# Designing a minibinder against a bacterial DUF1854 domain-containing protein

Target sequence: MSTARGYSYQDFLLDPAQMSFSRSERGSLILTLDGQDYTDLKVRRAFPLEEAAHYIGVFAANGDEIGLLEDPQQLDANSRQALLDELDKVYFHPVITAFNSLDEEFGVLRGEIETTSGRRQLEIRGYRTNVRMLSQGRAIVEDVDGNRYLIEDWRTLPQQTREILGL

Starting binder, 65 residues: SIEELLREVEALSKDGISGEEMAYYPREYIRDNPGASDEKIIDVIRRWALVAEEYIKRKEERRRQ

Predicted starting complex, target first:
């Protein structure tokens, strides 16, 4: 996309009245916009924790930006449900309630954690990029399998745990 | 450079949202699209800086009213 276009916030906005979301037979998200279908659509929250209900980025399968949806509530009911279900899949993060163990060897973290979705074995490679701080003491942890976990307040973790995580 | 642009996005931070959360989406885009060109990544960062600026502007306007 040319640098001469799309620099205005208003140019980025999508019209919810011209949008519908649906699912393919295999379950992938489809957007119909102005009579054109985009298959294998990607959707992302701009502010996943602070403003999760608004500002949804919409991308084609190849990573090209389609635009921004400010408010999913303005979609028809079926489209809204399909979009919200997809966002739930992307951003479902079990909350870590305890680290039963955690050790580091050669830049790989391994441990056992308790989460709101049960006990899990954790392996993090490259923890400096896969343990990310958010606002108000929150952090996101991603394991080698792509599973994401939320730490609600890393400041309450034991000092040894914080040091191993780089928090 | 991309890292310089990410630092500019992080510098947009205000009370209640960290610089790392401001840049969370562009960093996720880079991770999700390993084959993306630098030009495409830069365009994504610039557009999401507009979203961040608008969000902050609206948050400040609400606080004044």
């Amino acid at each position: 996309m040319s640098t001469a276009r799309g620099y205005s916030y208003q140019d980025f906005l999508l019209d919810p009245a011209q949008m519908s979301f649906s699912r393919s037979e295999r379950g992938s998200l489809i957007l119909t916009l102005d009579g054109q279908d985009y298959t294998d659509l990607k959707v992302r929250r701009a502010f996943p924790l602070e403003e999760a209900a608004h500002y949804i980025g919409v991308f084609a399968a190849n990573g090209d930006e389609i635009g921004l949806l400010e408010d999913p509530q303005q979609l028809d009911a079926n489209s809204r449900q399909a979009l919200l279900d997809e966002l739930d899949k992307v951003y479902f993060h079990p909350v870590i309630t305890a680290f039963n163990s955690l050790d580091e060897e050669f830049g790989v973290l391994r441990g056992e954690i308790e989460t709101t979705s049960g006990r899990r074995q954790l392996e993090i490679r490259g923890y400096r990029t896969n343990v990310r701080m958010l606002s108000q003491g929150r952090a996101i942890v991603e394991d080698v399998d792509g599973n994401r976990y939320l730490i609600e307040d890393w400041r309450t973790l034991p000092q040894q745990t914080r040091e191993i995580l780089g928090l | 450079s991309i890292e310089e642009l990410l630092r500019e996005v992080e510098a947009l931070s205000k009370d209640g949202i960290s610089g790392e959360e401001m840049a969370y989406y562009p960093r996720e885009y880079i991770r999700d699209n390993p084959g993306a060109s630098d030009e495409k990544i830069i365009d994504v960062i610039r557009r999401w800086a507009l979203v961040a600026e608008e969000y902050i502007k609206r948050k400040e306007e609400r606080r004044r009213q």

The site combines the target's aromatic Y9, F12, F47, Y55 and F59 with charged residues including R44, D64, E65 and E70. The binder meets it mainly through helices 2 and 3. All structures and binding effects here come from computation and have not been tested experimentally. Each variant is built on, and compared with, the best design so far.

## Helix 2 and the neighboring face of helix 3

What does E to T at position 28, in helix 2, do?

Result: Predicted affinity is about the same. A salt bridge to target R148 gives way to packing against target R44, so that bridge appears dispensable.

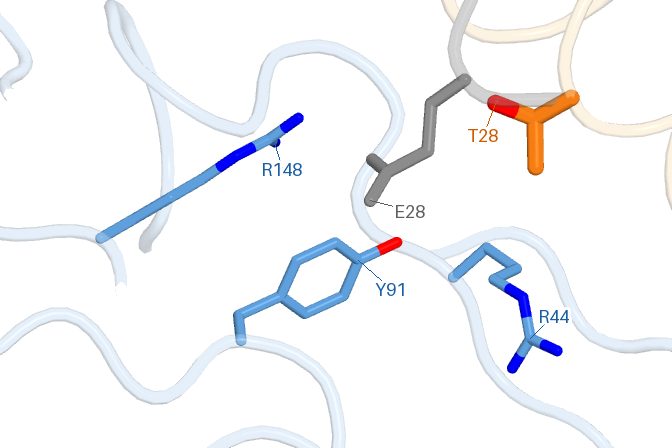
E to T at position 28 near target R44, Y91 and R148, with the old side chain gray, the new orange and target residues blue. Here and below, any dashes link polar atoms that lie close in one sampled model; some don't hold up in repeat predictions, and the text doesn't count them.

How does V to W at position 51, in helix 3, fare?

Result: The edit is predicted to be harmless. W keeps V's contacts with target Y9, F12, F47 and L68 and adds target Y55. Binder V44 and R47 lose packing against target E65, perhaps offsetting the gain.

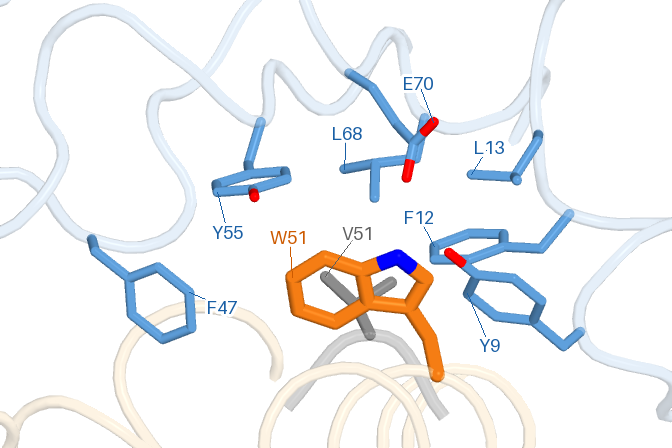
V to W at position 51 among target Y9, F12, F47, Y55 and L68.

What follows from R to N at position 31, in helix 2?

Result: Predicted binding hardly changes. R pairs with target E142 but lies near the positive target R148, while N makes no lasting contact. Losing an attraction and a repulsion together may even out.

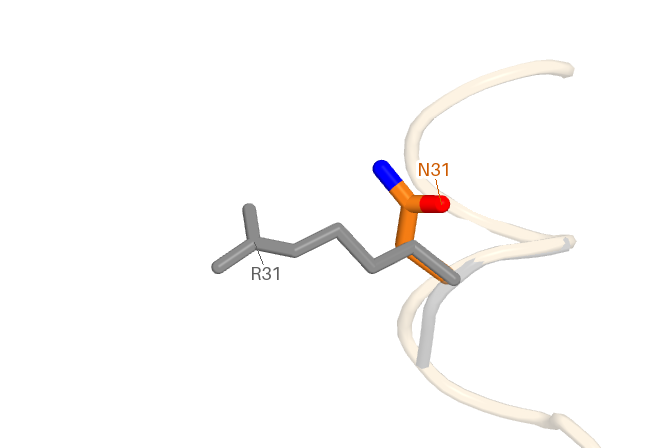
R to N at position 31, with the old binder overlaid on the new pose and no target residue near enough to draw.

And E to I at position 28?

Result: Predicted affinity holds steady. I gives up the bridge to target R148 and only grazes target R44, again suggesting that this charge is optional.

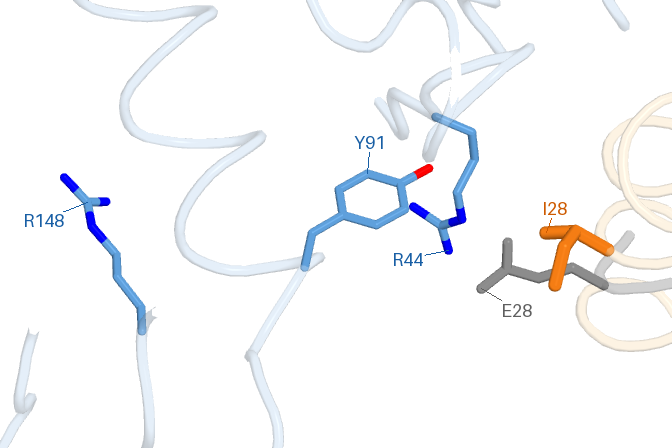
E to I at position 28 near target R44, Y91 and R148.

What about E to A at position 20, in helix 2?

Result: This edit is predicted to be harmless. E rests against target M133, whereas the short A merely brushes target M133 and L134. That packing probably contributes little.

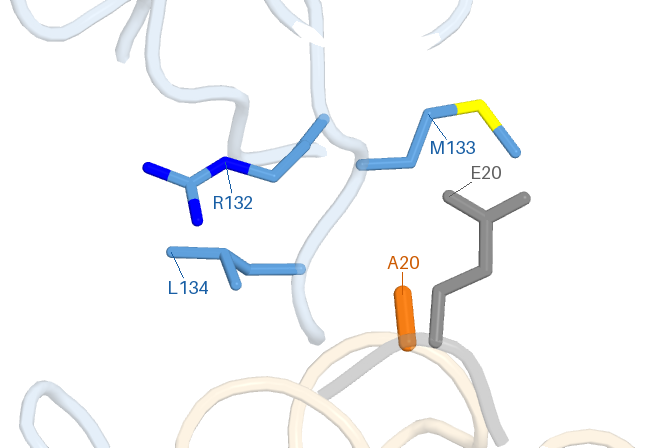
E to A at position 20 beside target M133 and L134.

Does E to Q at position 21, in helix 2, matter?

Result: The variant is a comparable predicted binder. Q lies against target F47 and E50, losing E's hydrogen bonds to target S135 and the backbone of target L49 and E50. Removing a negative charge beside target E50 may compensate.

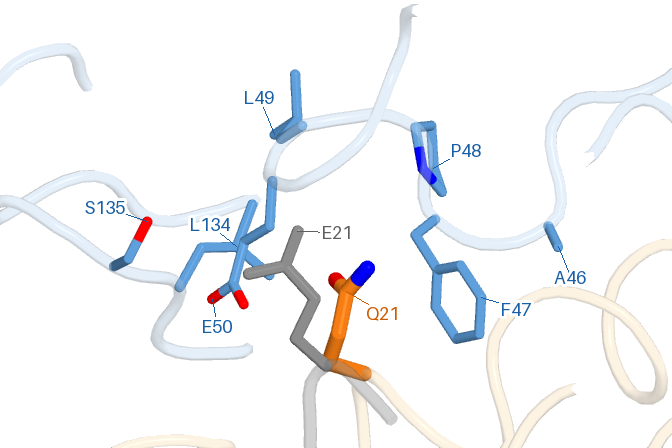
E to Q at position 21 near target F47, L49, E50 and S135.

What happens with D to E at position 32, in helix 2?

Result: Predicted affinity increases, and the edit is carried forward. Both acids form a salt bridge with target R44, but the longer E may reach it with less strain. Binder E28 also gains a bridge to target R132.

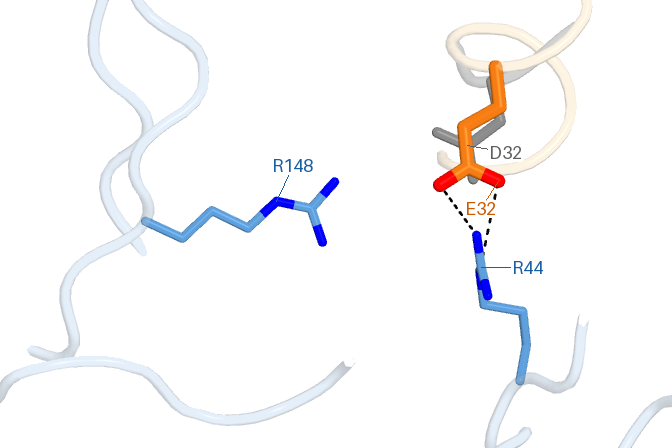
D to E at position 32 with target R44 and R148.

## Helix 3 and the target's aromatic and acidic residues

How does Y to L at position 55, in helix 3, compare?

Result: Predicted stability of the complex is little changed. L packs against target F47, E51 and Y55 just as Y does, suggesting that a sizable nonpolar side chain suffices.

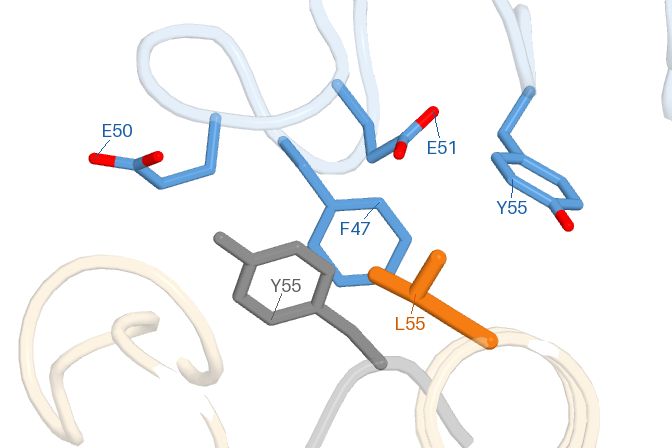
Y to L at position 55 against target F47, E51 and Y55.

What does V to I at position 44, in helix 3, do?

Result: The edit is predicted to be harmless. Both side chains lean on target E65, and the extra carbon finds no new partner.

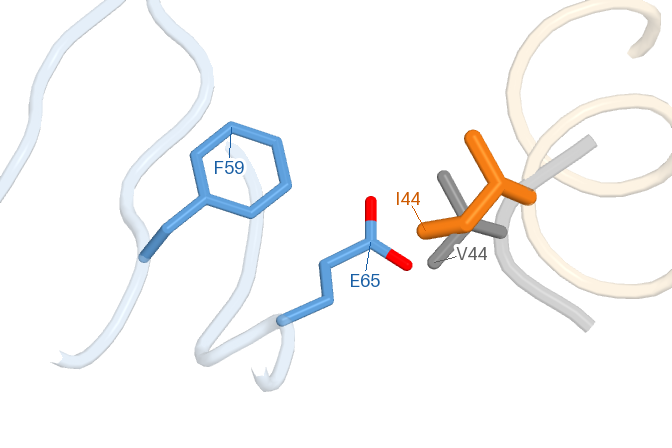
V to I at position 44 near target F59 and E65.

What about K to E at position 40 with A to M at position 52, both in helix 3?

Result: Predicted affinity decreases sharply. No reliable pose emerges, so the new contacts are unknown. Beforehand, K bridges to target D64 and A just grazes target F47. Charge repulsion at 40 or crowding at 52 could be responsible.

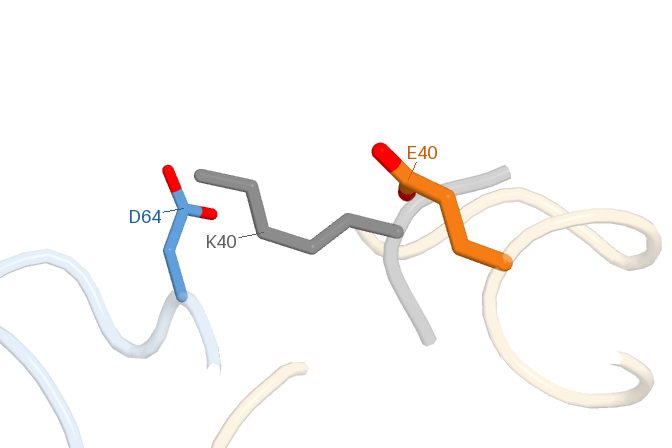
K to E at position 40 with target D64.

How do K to G at position 40 and R to L at position 47, in helix 3, fare together?

Result: The pair is predicted to destabilize the complex. G loses the salt bridge to target D64, and L keeps R's packing on target F12 but loses its bridge to target E65. These acids probably favor positive partners, though glycine may also weaken the helix, and neither edit is tested alone.

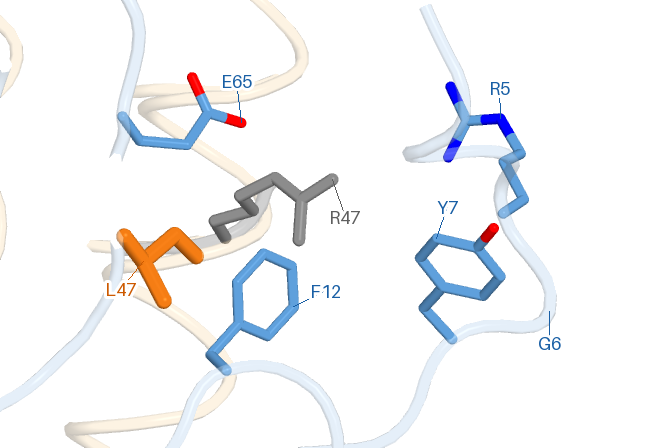
R to L at position 47 near target Y7, F12 and E65.

What follows from Y to A at position 55?

Result: This variant is a poorer predicted binder. A still touches target F47 and Y55 but no longer reaches target E51. Since L is tolerated, the likely problem is lost bulk.

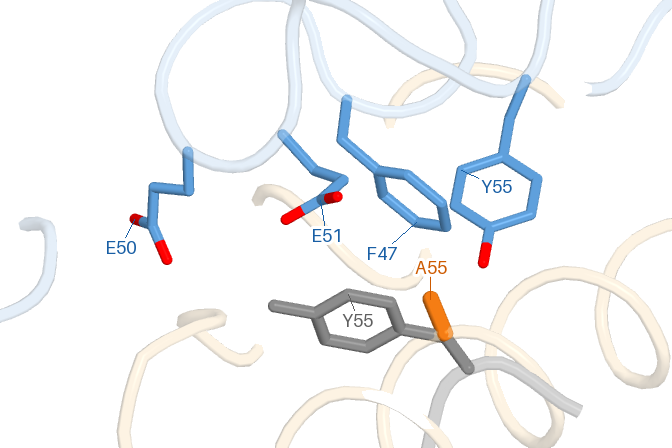
Y to A at position 55 near target F47, E51 and Y55.

What happens with V to N at position 44 and R to W at position 58, both in helix 3?

Result: Predicted affinity decreases. N keeps V's packing on target E65 and adds a hydrogen bond to it. W trades R's salt bridge with target E70 for packing on target E51. The lost bridge may matter, as may the polar group at 44.

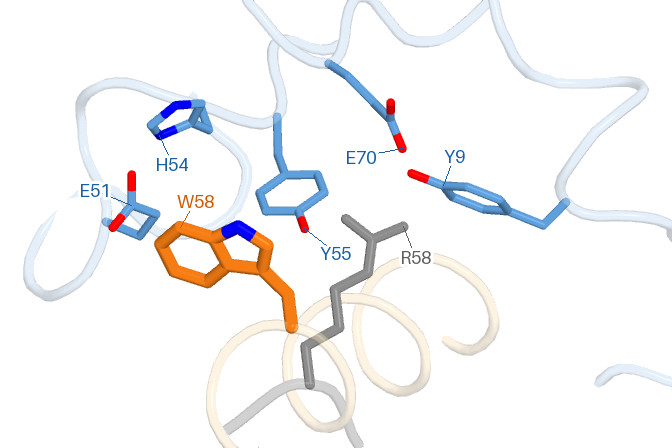
R to W at position 58 near target E51, Y55 and E70.

And E to I at position 54, in helix 3?

Result: The edit is predicted to be harmful. Both residues pack against target Y9, so the local contacts do not explain why. Farther away, binder E28 loses its bridge to target R132.

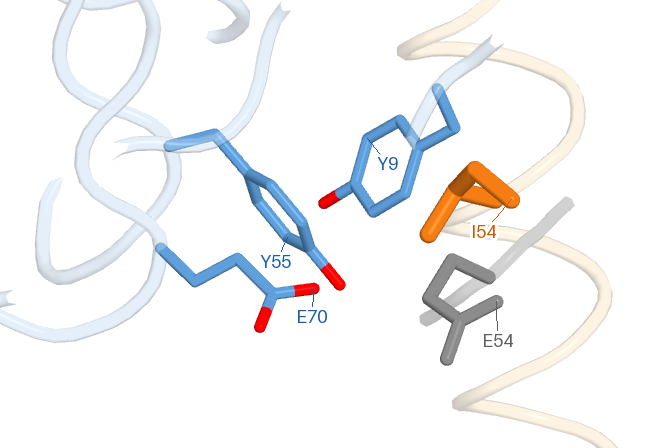
E to I at position 54 near target Y9, Y55 and E70.

## Both helices and the loop between them

How does E to L at position 21 combine with E to H at position 54?

Result: Predicted affinity stays about level. L touches only target E50, shedding both E's hydrogen bonds to the target backbone and its unfavorable charge. H keeps the contact with target Y9 and adds a hydrogen bond to target Y55. Position 54 may suit polar residues, although the edits could mask each other.

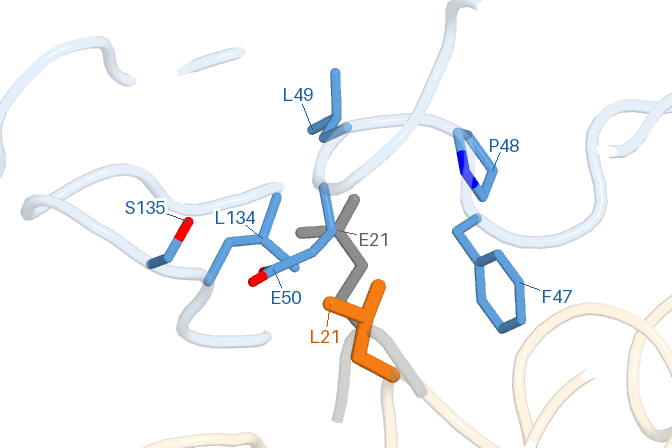
E to L at position 21 near target F47, P48, L49 and E50.

What do M to L at position 22, in helix 2, and V to F at position 44 do?

Result: Together they are predicted to stabilize the complex, and both are carried forward. L, like M, only skims target F47. F extends beyond target E65 to target F12 and F59, while binder Y25 gains contact with target F12, G57 and L68. A fuller aromatic cluster is a plausible cause, but neither edit is isolated.

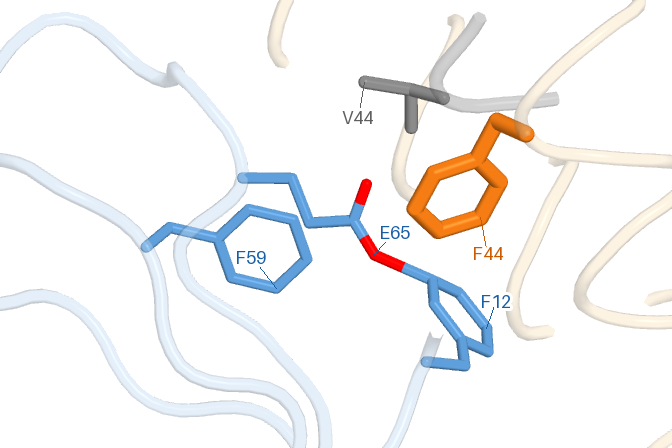
V to F at position 44 with target F12, F59 and E65.

What about Y to F at both positions 24 and 25, in helix 2?

Result: The variant is a poorer predicted binder. Residue 24 stays on target P48 and gains target L134, but loses its hydrogen bond to target R148. Residue 25 keeps target A46, G57 and F59 but loses target F12 and L68. At least one hydroxyl seems useful, for bonding or for reach.

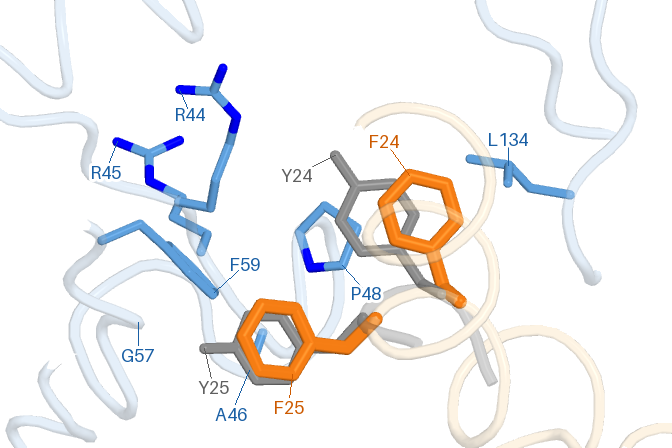
Y to F at positions 24 and 25 near target A46, P48, G57, F59 and L134.

Does N to V at position 33, in the loop after helix 2, matter?

Result: Predicted affinity decreases. Both residues touch target G63, and binder E32 even gains a bridge to target K42, so the contacts offer no explanation. The branched V may fit the loop's backbone less well.

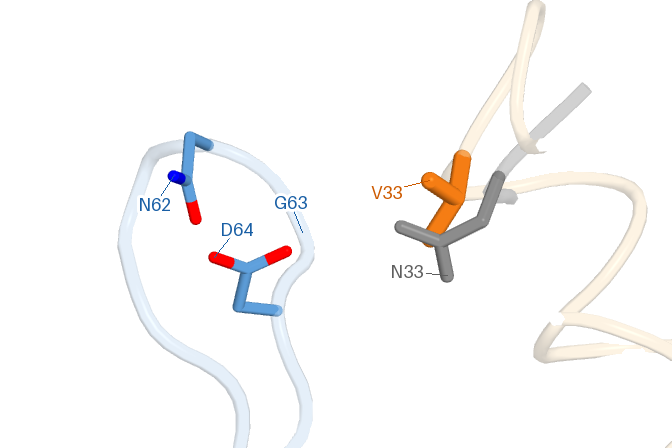
N to V at position 33 beside target N62, G63 and D64.

How does W to S at position 48, in helix 3, fare?

Result: The edit is predicted to be helpful and is kept. W packs against target F12, A46 and F47, while S has no persistent target contact. Binder L22 and V51 now settle against target F47, so removing the large ring may let its neighbors fit more closely.

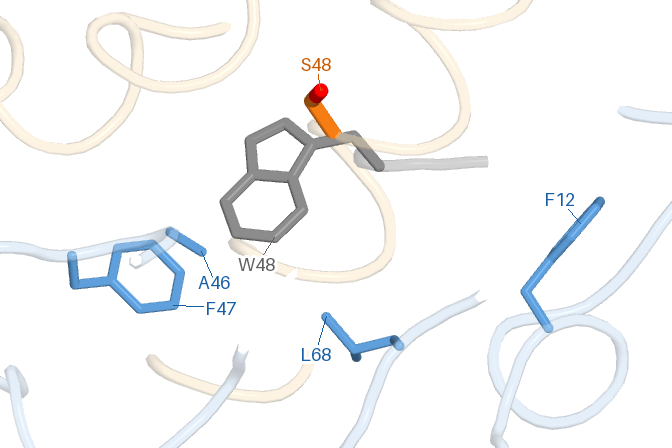
W to S at position 48 near target F12, A46, F47 and L68.

## What this target wants

The best design overall: SIEELLREVEALSKDGISGEELAYYPREYIRENPGASDEKIIDFIRRSALVAEEYIKRKEERRRQ

It carries M to L at position 22, D to E at position 32, V to F at position 44 and W to S at position 48. It is a far better predicted binder than the start, with a confidently modeled interface.

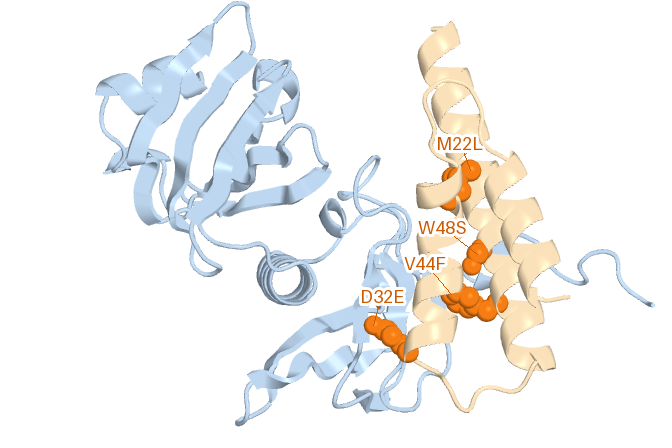
The final complex, with the target pale blue, the binder pale orange and side chains that differ from the start as orange spheres.

The predictions favor a nonpolar center. Binder Y25, Y29 and F44 gather around target F59, while binder L22, V51 and Y55 cover target F47. Position 55 needs bulk, with Y or L serving, and position 51 accepts V or W. Alongside L22 and F44, the small S is preferred to W at position 48.

Around that center, the predictions favor complementary charges. Binder E32 pairs with target R44, and binder K40, R47 and R58 with target D64, E65 and E70, although the evidence for these positive residues comes from paired edits. Binder positions 20, 21, 28 and 31 tolerate the replacements tried.

The predictions argue against A at binder position 55, I at 54, V at 33 and removing both hydroxyls at 24 and 25. The combination to avoid most, by predicted affinity, is E at position 40 with M at position 52.